# Designing a minibinder for Kazachstania adenine phosphoribosyltransferase

Target sequence: MSIEANAIELKNALNKYPNFPKEGILFEDFLPIFTKPELFQKLIDCFKMHLQEKFGDKKIDFVVGLESRGFLFGPTLALALDAGFVPIRKIGKLPGECVKATYEKEYGVDEFEMQKNAIPKNANVVIVDDIIATGGSAEAAGNLIQQVGANILEFDFVMELDFLHGRDKLQAPTFTLLKDQTEALKN

Starting binder: RDDDELASLEEFRELARRFFKDYDDEVIEHLEKIFMRQGDMTRKEVIAFLSYALQALFFDELLDQ

Predicted starting complex, target first:
């Protein structure tokens, strides 16, 4: 089944919760994708097929997931690609020697870290998260990968707020599975 | 339509204070900094941005220990 056909099915599985957590908010929840094994498999298959089509002659050594929603599917994608998984976490949450990067998020500034020896120099990695908005967290993740001398093949996201142009600051190309997210907000 | 028209800074502030009424002015000021740096955003885009930002903040507060 095509990536496009699967993406439409996945988009239709999203839940919307008006006035959660507060009045005037339309919370868009992608967690239902994970509660149904067939949808979760389709999500993984879409990313796998895209990556194999684009990078088929390169070994992807690691999938790198950002805390915390990149952890929901990053390890499963890593297994599907026969790759390792490495988490990036907010400062203070990983043991051992870490590399660090500051990032600007939508409502403040924070700092990410990654274990310095988790990814060897010249490894090929794909960085994943659920949503790209302003791109600050993804850019910081890319900075961490560059600090250890590894190669970022691509940033992969489930969703994107494309009007924020977050992808423009990233160190590698991006792929977003559900690119029509802004139309969902018109409902 | 109004939703497709560019939002003014004043309109952005009004929406931001409504979305983040329980938070300190520092949060609002940071949101304004992002808005001004992005340049042109329609009213629809501002609402989407503020909705995402509040959801992201909610998850950070829920998941932080």
């Amino acid at each position: 089944m095509s990536i496009e056909a699967n993406a439409i099915e996945l988009k239709n599985a999203l839940n919307k919760y008006p006035n959660f957590p507060k009045e005037g908010i339309l919370f868009e929840d992608f967690l239902p994708i994970f509660t149904k094994p067939e949808l979760f498999q389709k999500l993984i298959d879409c990313f796998k097929m895209h990556l194999q089509e684009k990078f088929g002659d390169k070994k992807i050594d690691f999938v790198v997931g950002l805390e915390s929603r990149g952890f929901l599917f990053g390890p499963t994608l890593a297994l599907a690609l026969d790759a390792g998984f490495v988490p990036i976490r907010k400062i203070g949450k990983l043991p051992g020697e870490c590399v660090k990067a500051t990032y600007e998020k939508e409502y403040g500034v924070d700092e990410f870290e990654m274990q310095k020896n988790a990814i060897p120099k010249n490894a090929n990695v794909v960085i994943v998260d659920d949503i790209i908005a302003t791109g600050g967290s993804a850019e910081a993740a890319g900075n961490l990968i560059q600090q250890v001398g590894a190669n970022i093949l691509e940033f992969d996201f489930v969703m994107e707020l494309d009007f924020l142009h977050g992808r423009d600051k990233l160190q590698a190309p991006t792929f977003t599975l559900l690119k029509d997210q802004t139309e969902a907000l018109k409902n | 339509r109004d939703d497709d028209e560019l939002a003014s800074l004043e309109e952005f502030r009004e929406l931001a204070r409504r979305f983040f009424k329980d938070y300190d002015d520092e949060v609002i000021e940071h949101l304004e900094k992002i808005f001004m740096r992005q340049g042109d955003m329609t009213r629809k885009e501002v609402i989407a941005f503020l909705s995402y930002a509040l959801q992201a903040l909610f998850f950070d507060e829920l998941l932080d220990q």

Nothing here is measured: all structures and effects on binding are computed predictions.

## Design 1

Problem: The starting binder is the first template, the best design so far. Is mutating its phenylalanine 49 to tyrosine and phenylalanine 59 to glutamine predicted to strengthen binding?

Solution: No, it appears comparable, so the template stays. Tyr49 keeps the same target neighbours, Glu106, Phe163 and Leu164. Gln59 still touches the target's Phe27 and adds a hydrogen bond to Arg69, while binder Asp64 loses its salt bridge to Lys93.

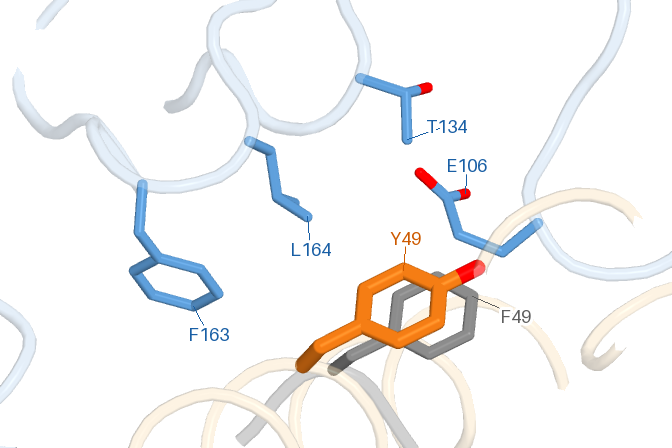
Phenylalanine 49 to tyrosine near Glu106, Phe163 and Leu164, with the old side chain gray, the new one orange and target residues blue. The close-ups each come from a single predicted structure, whose polar contacts are dashed; the discussion ignores those that don't recur across predictions.

## Design 2

Problem: What is the expected outcome of lysine 21 to serine with glutamine 38 to valine?

Solution: Predicted binding likely improves, and this becomes the template. Lys21 has no steady partner, whereas Ser21 hydrogen-bonds to the target's Lys22. Val38 gives up glutamine's hydrogen bond to the backbone of target Leu164 but still rests against that residue. A nonpolar side chain may suit this leucine, though either mutation could be responsible.

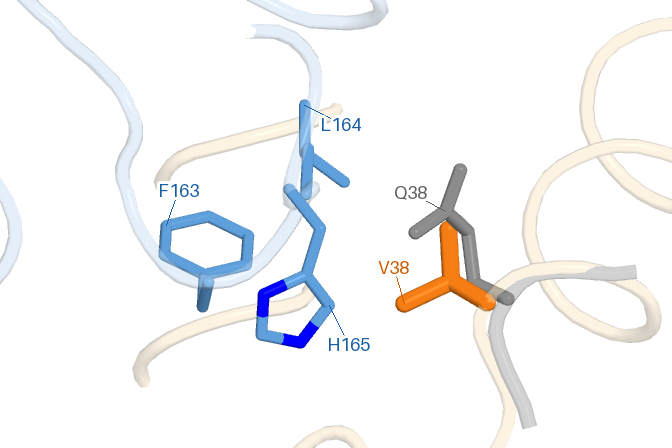
Glutamine 38 to valine beside target Phe163, Leu164 and His165.

## Design 3

Problem: Do glutamine 55 to valine and phenylalanine 59 to glutamate improve predicted binding?

Solution: No, they are roughly neutral and are dropped. Val55 keeps contact with the target's Phe27 and also reaches Pro21. Glu59 trades packing against target Ser68 and Arg69 for a salt bridge to Arg69, with no evident net benefit from the pair.

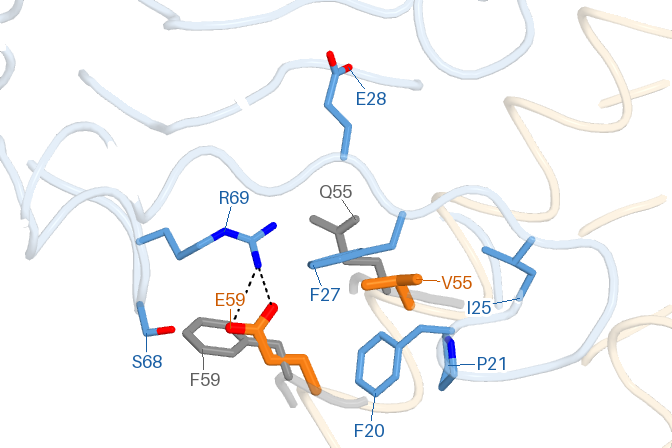
Glutamine 55 to valine and phenylalanine 59 to glutamate near target Pro21, Phe27 and Arg69.

## Design 4

Problem: How does predicted affinity change with glutamate 10 to aspartate, phenylalanine 19 to leucine and histidine 30 to serine?

Solution: It holds steady, as does the template. Position 10 stays off the interface. Leu19 keeps the target's Ile25, loses Gly24 and gains a backbone hydrogen bond to Lys22. Ser30 touches only target Tyr107, losing histidine's hydrogen bonds to Glu104, Lys105 and Gly108. Those bonds may be dispensable, or other new contacts may compensate.

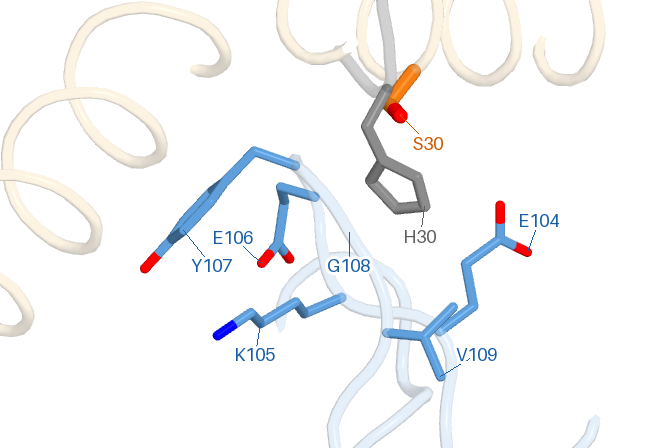
Histidine 30 to serine beside target Glu104, Lys105, Tyr107 and Gly108.

## Design 5

Problem: Is the design with leucine 54 to isoleucine and leucine 63 to phenylalanine predicted to gain or lose affinity?

Solution: Likely neither, and both mutations are set aside. In the binder's third helix, position 54 still meets the target's Pro21 and Ile25, and position 63 still meets Ser68. These hydrophobic exchanges find no new partners.

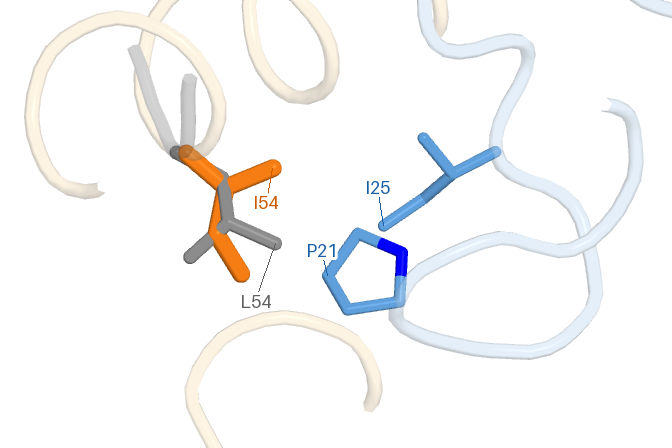
Leucine 54 to isoleucine against target Pro21 and Ile25.

## Design 6

Problem: Is the design with glutamate 45 to aspartate and alanine 56 to serine predicted to bind more strongly?

Solution: No, it appears comparable, leaving the template unchanged. The shorter Asp45 still reaches the target's Phe163. Ser56 adds some packing on target Tyr107 and preserves the hydrogen bond to it, which comes from the binder's backbone.

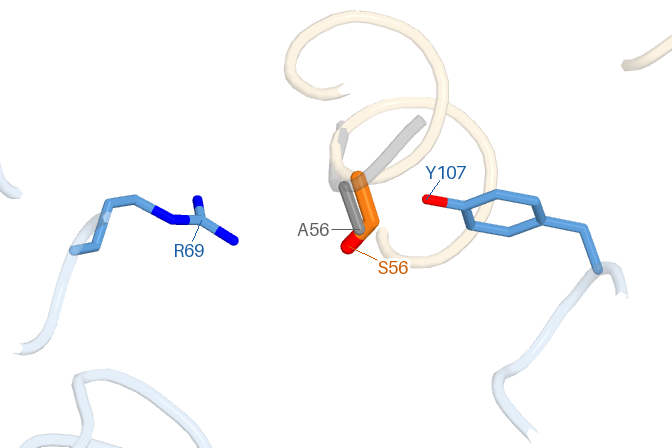
Alanine 56 to serine near target Arg69 and Tyr107.

## Design 7

Problem: What binding outcome is expected from alanine 48 to proline with phenylalanine 49 to isoleucine?

Solution: Binding is predicted to be far weaker, so the template stays. Both original residues lie against the target's Phe163, and Phe49 also meets Glu106 and Leu164. The mutant cannot be placed reliably on the target, so its contacts are unknown. Proline may disrupt the third helix, and losing the aromatic ring may compound the damage.

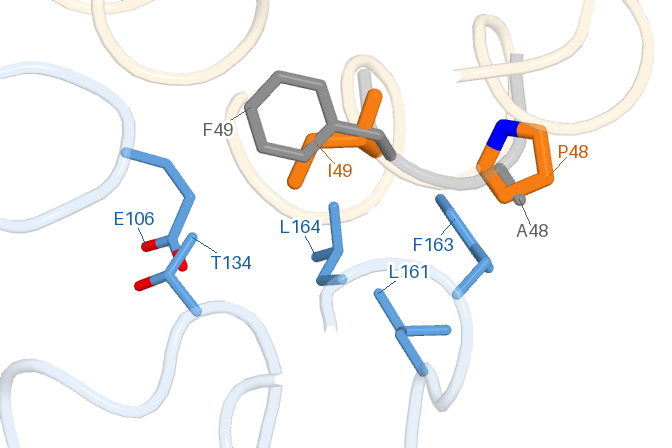
Alanine 48 to proline and phenylalanine 49 to isoleucine near target Glu106, Phe163 and Leu164.

## Design 8

Problem: Do phenylalanine 19 to leucine and phenylalanine 58 to tryptophan improve modelled binding?

Solution: Yes, and both enter the template. Leu19 behaves as in design 4, while position 58 shifts from the target's Pro21 to Phe20. Binder Ser51 gains a hydrogen bond to the target's Leu26 backbone, and Ser21 loses its bond to Lys22. Since design 4 is neutral, tryptophan's broad ring is a plausible contributor, but it is not tested alone.

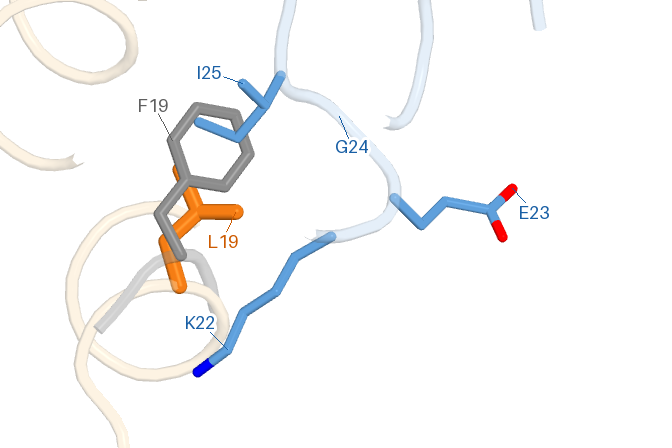
Phenylalanine 19 to leucine beside target Lys22, Gly24 and Ile25.

## Design 9

Problem: What happens to predicted affinity with methionine 41 to glutamine and lysine 44 to methionine?

Solution: It falls, and the pair is discarded. Met41, in a binder loop, sits against the target's Phe163, whereas polar Gln41 only grazes Phe163 and Leu164. Position 44 moves from target Thr182 and Glu183 to Leu185 and Lys186. Poorer hydrophobic cover or the lost positive charge near Glu183 could explain the decline.

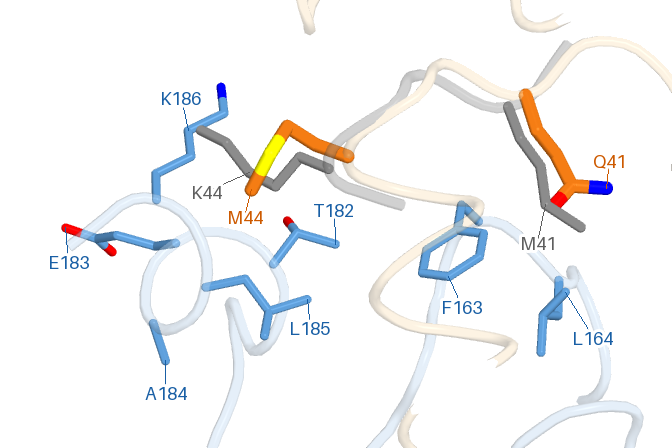
Methionine 41 to glutamine and lysine 44 to methionine near target Phe163, Glu183 and Leu185.

## Design 10

Problem: Are alanine 48 to isoleucine and leucine 57 to isoleucine likely to raise or reduce predicted affinity?

Solution: Predicted affinity probably holds, and the template stays. Ile48 still meets the target's Phe163, suggesting that bulk alone is not the trouble in design 7. Ile57 remains against target Tyr107 but loses the backbone hydrogen bond to it.

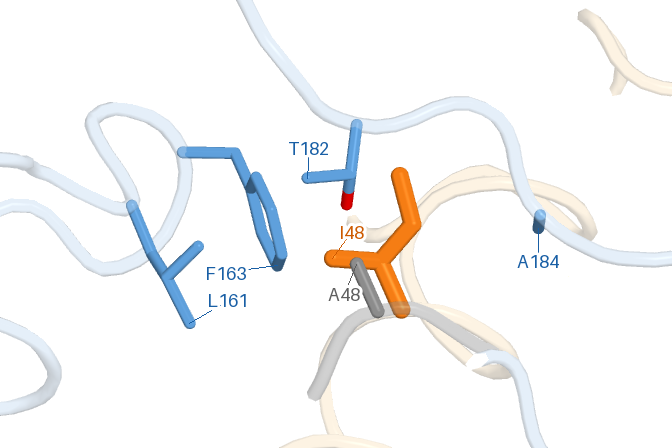
Alanine 48 to isoleucine near target Leu161, Phe163 and Ala184.

## Design 11

Problem: Is the design with leucine 54 to tyrosine and phenylalanine 59 to glutamate predicted to bind more strongly?

Solution: Yes, it appears to, and it becomes the template. Tyr54 keeps the target's Pro21 and Ile25 and extends to Lys22. Glu59 turns packing on target Arg69 into a salt bridge. Binder Ser21 regains its hydrogen bond, and Gln55 bonds to the target's Glu28 backbone. Glu59 also appears in the neutral design 3, so tyrosine's reach may matter, though the backgrounds differ.

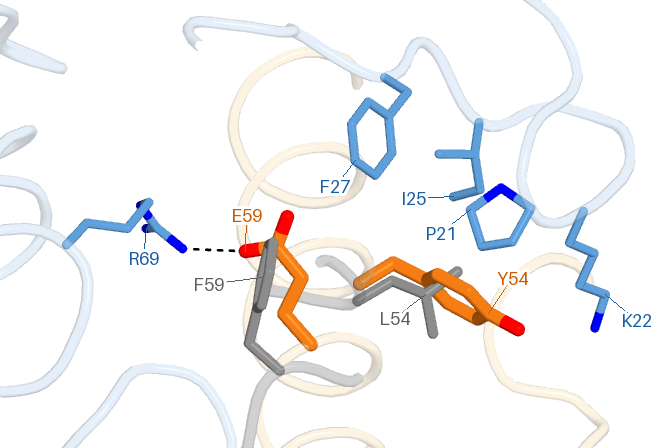
Leucine 54 to tyrosine and phenylalanine 59 to glutamate near target Pro21, Lys22, Ile25 and Arg69.

## Design 12

Problem: What is the expected effect of arginine 37 to glutamate with leucine 50 to valine?

Solution: Modelled binding is likely comparable, and neither is kept. Glu37 makes no lasting contact, giving up arginine's salt bridge to the target's Glu104 but also removing a positive charge near Lys169. These effects may cancel. Either residue at 50 only brushes target Ile25.

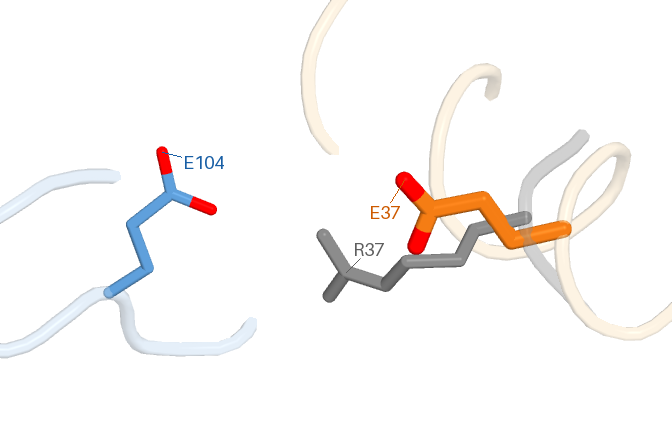
Arginine 37 to glutamate near target Glu104.

## Design 13

Problem: Do valine 38 to arginine and aspartate 60 to tryptophan improve predicted binding?

Solution: No, they make it much worse, and the template stays. Arg38 leaves the target's Leu164 for His165. Trp60 touches target Lys90, Lys105, Asp110 and Phe112 and hydrogen-bonds to Asp110, but forfeits aspartate's salt bridges to those lysines and its hydrogen bond to Tyr107. Added bulk seems a poor substitute for matched charge, although Arg38 may share the blame.

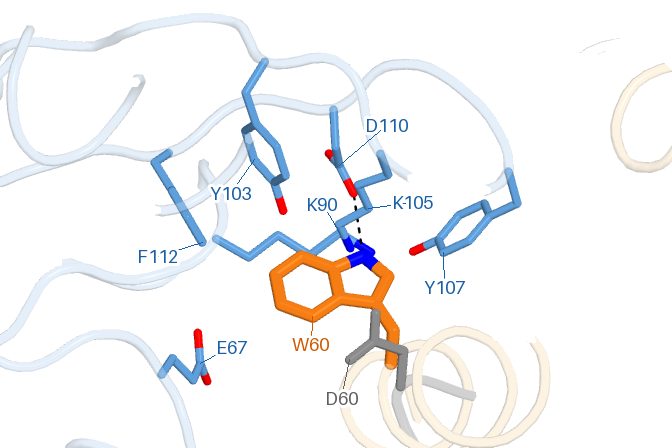
Aspartate 60 to tryptophan among target Lys90, Lys105, Tyr107, Asp110 and Phe112.

## Design 14

Problem: How does predicted affinity respond to lysine 44 to arginine and aspartate 64 to glutamate?

Solution: It holds steady, so both are dropped. Each preserves charge at the interface's margin. In this template Lys44 has no steady partner and Asp64 only skims the target's Lys90, and neither replacement finds a lasting contact.

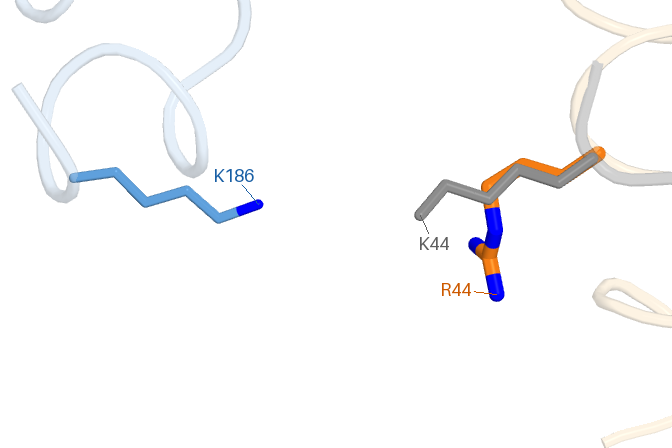
Lysine 44 to arginine near target Lys186.

## Design 15

Problem: Is the design with aspartate 3 to leucine, isoleucine 47 to leucine and leucine 57 to alanine predicted to gain or lose affinity?

Solution: It is expected to gain affinity, and all three mutations are kept. Leu3 and Leu47 reach the target's Lys186 and Ala184, respectively, from positions that had no steady contact. The smaller Ala57 still touches target Tyr107, which binder Asp60 now also packs against. Wider coverage of the target's tail may help, but the mutations are not tested separately.

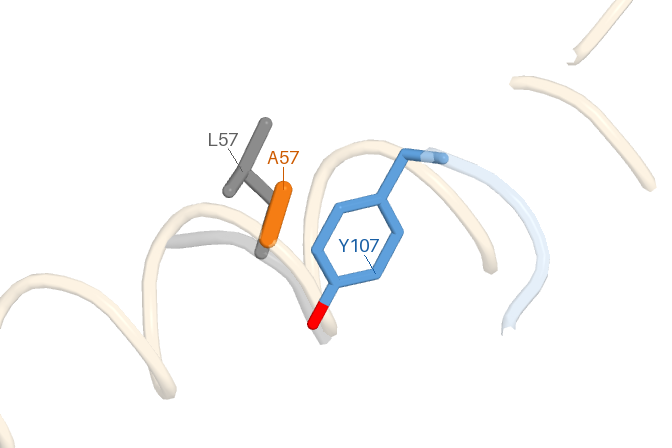
Leucine 57 to alanine beside target Tyr107.

## What the target wants

Design 15 is the best overall, combining the mutations from designs 2, 8, 11 and 15. It is predicted to bind far better than the starting binder, with a confidently modelled interface.

Final binder: RDLDELASLEEFRELARRLFSDYDDEVIEHLEKIFMRVGDMTRKEVLAFLSYAYQAAWEDELLDQ

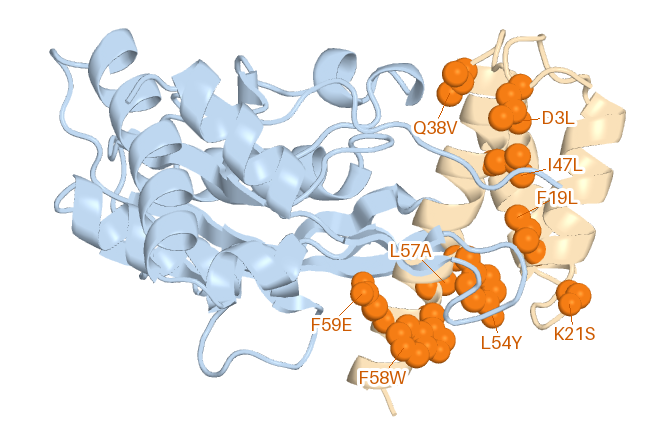
The final complex, with the target pale blue, the binder pale orange and side chains that differ from the start as orange spheres.

The predictions favor an intact third helix carrying most of the interface. Binder Val38, Met41, Ala48 and Phe49 give nonpolar cover to the target's Phe163 and Leu164, while the unvaried Tyr52 meets Ile131, Ala133 and Leu161. Large aromatics at binder positions 54 and 58, with Leu19, suit the target's stretch from Phe20 to Phe27. Small residues at 56 and 57 suffice against target Tyr107, and leucines at 3 and 47 reach the target's tail.

The favored polar contacts pair binder Asp60 with target Lys90 and Lys105, Glu59 with Arg69, and Ser21 with Lys22. The combinations to avoid are binder Pro48 with Ile49, Gln41 with Met44, and Arg38 with Trp60. Because every design changes several residues, preferences at single positions remain inferences.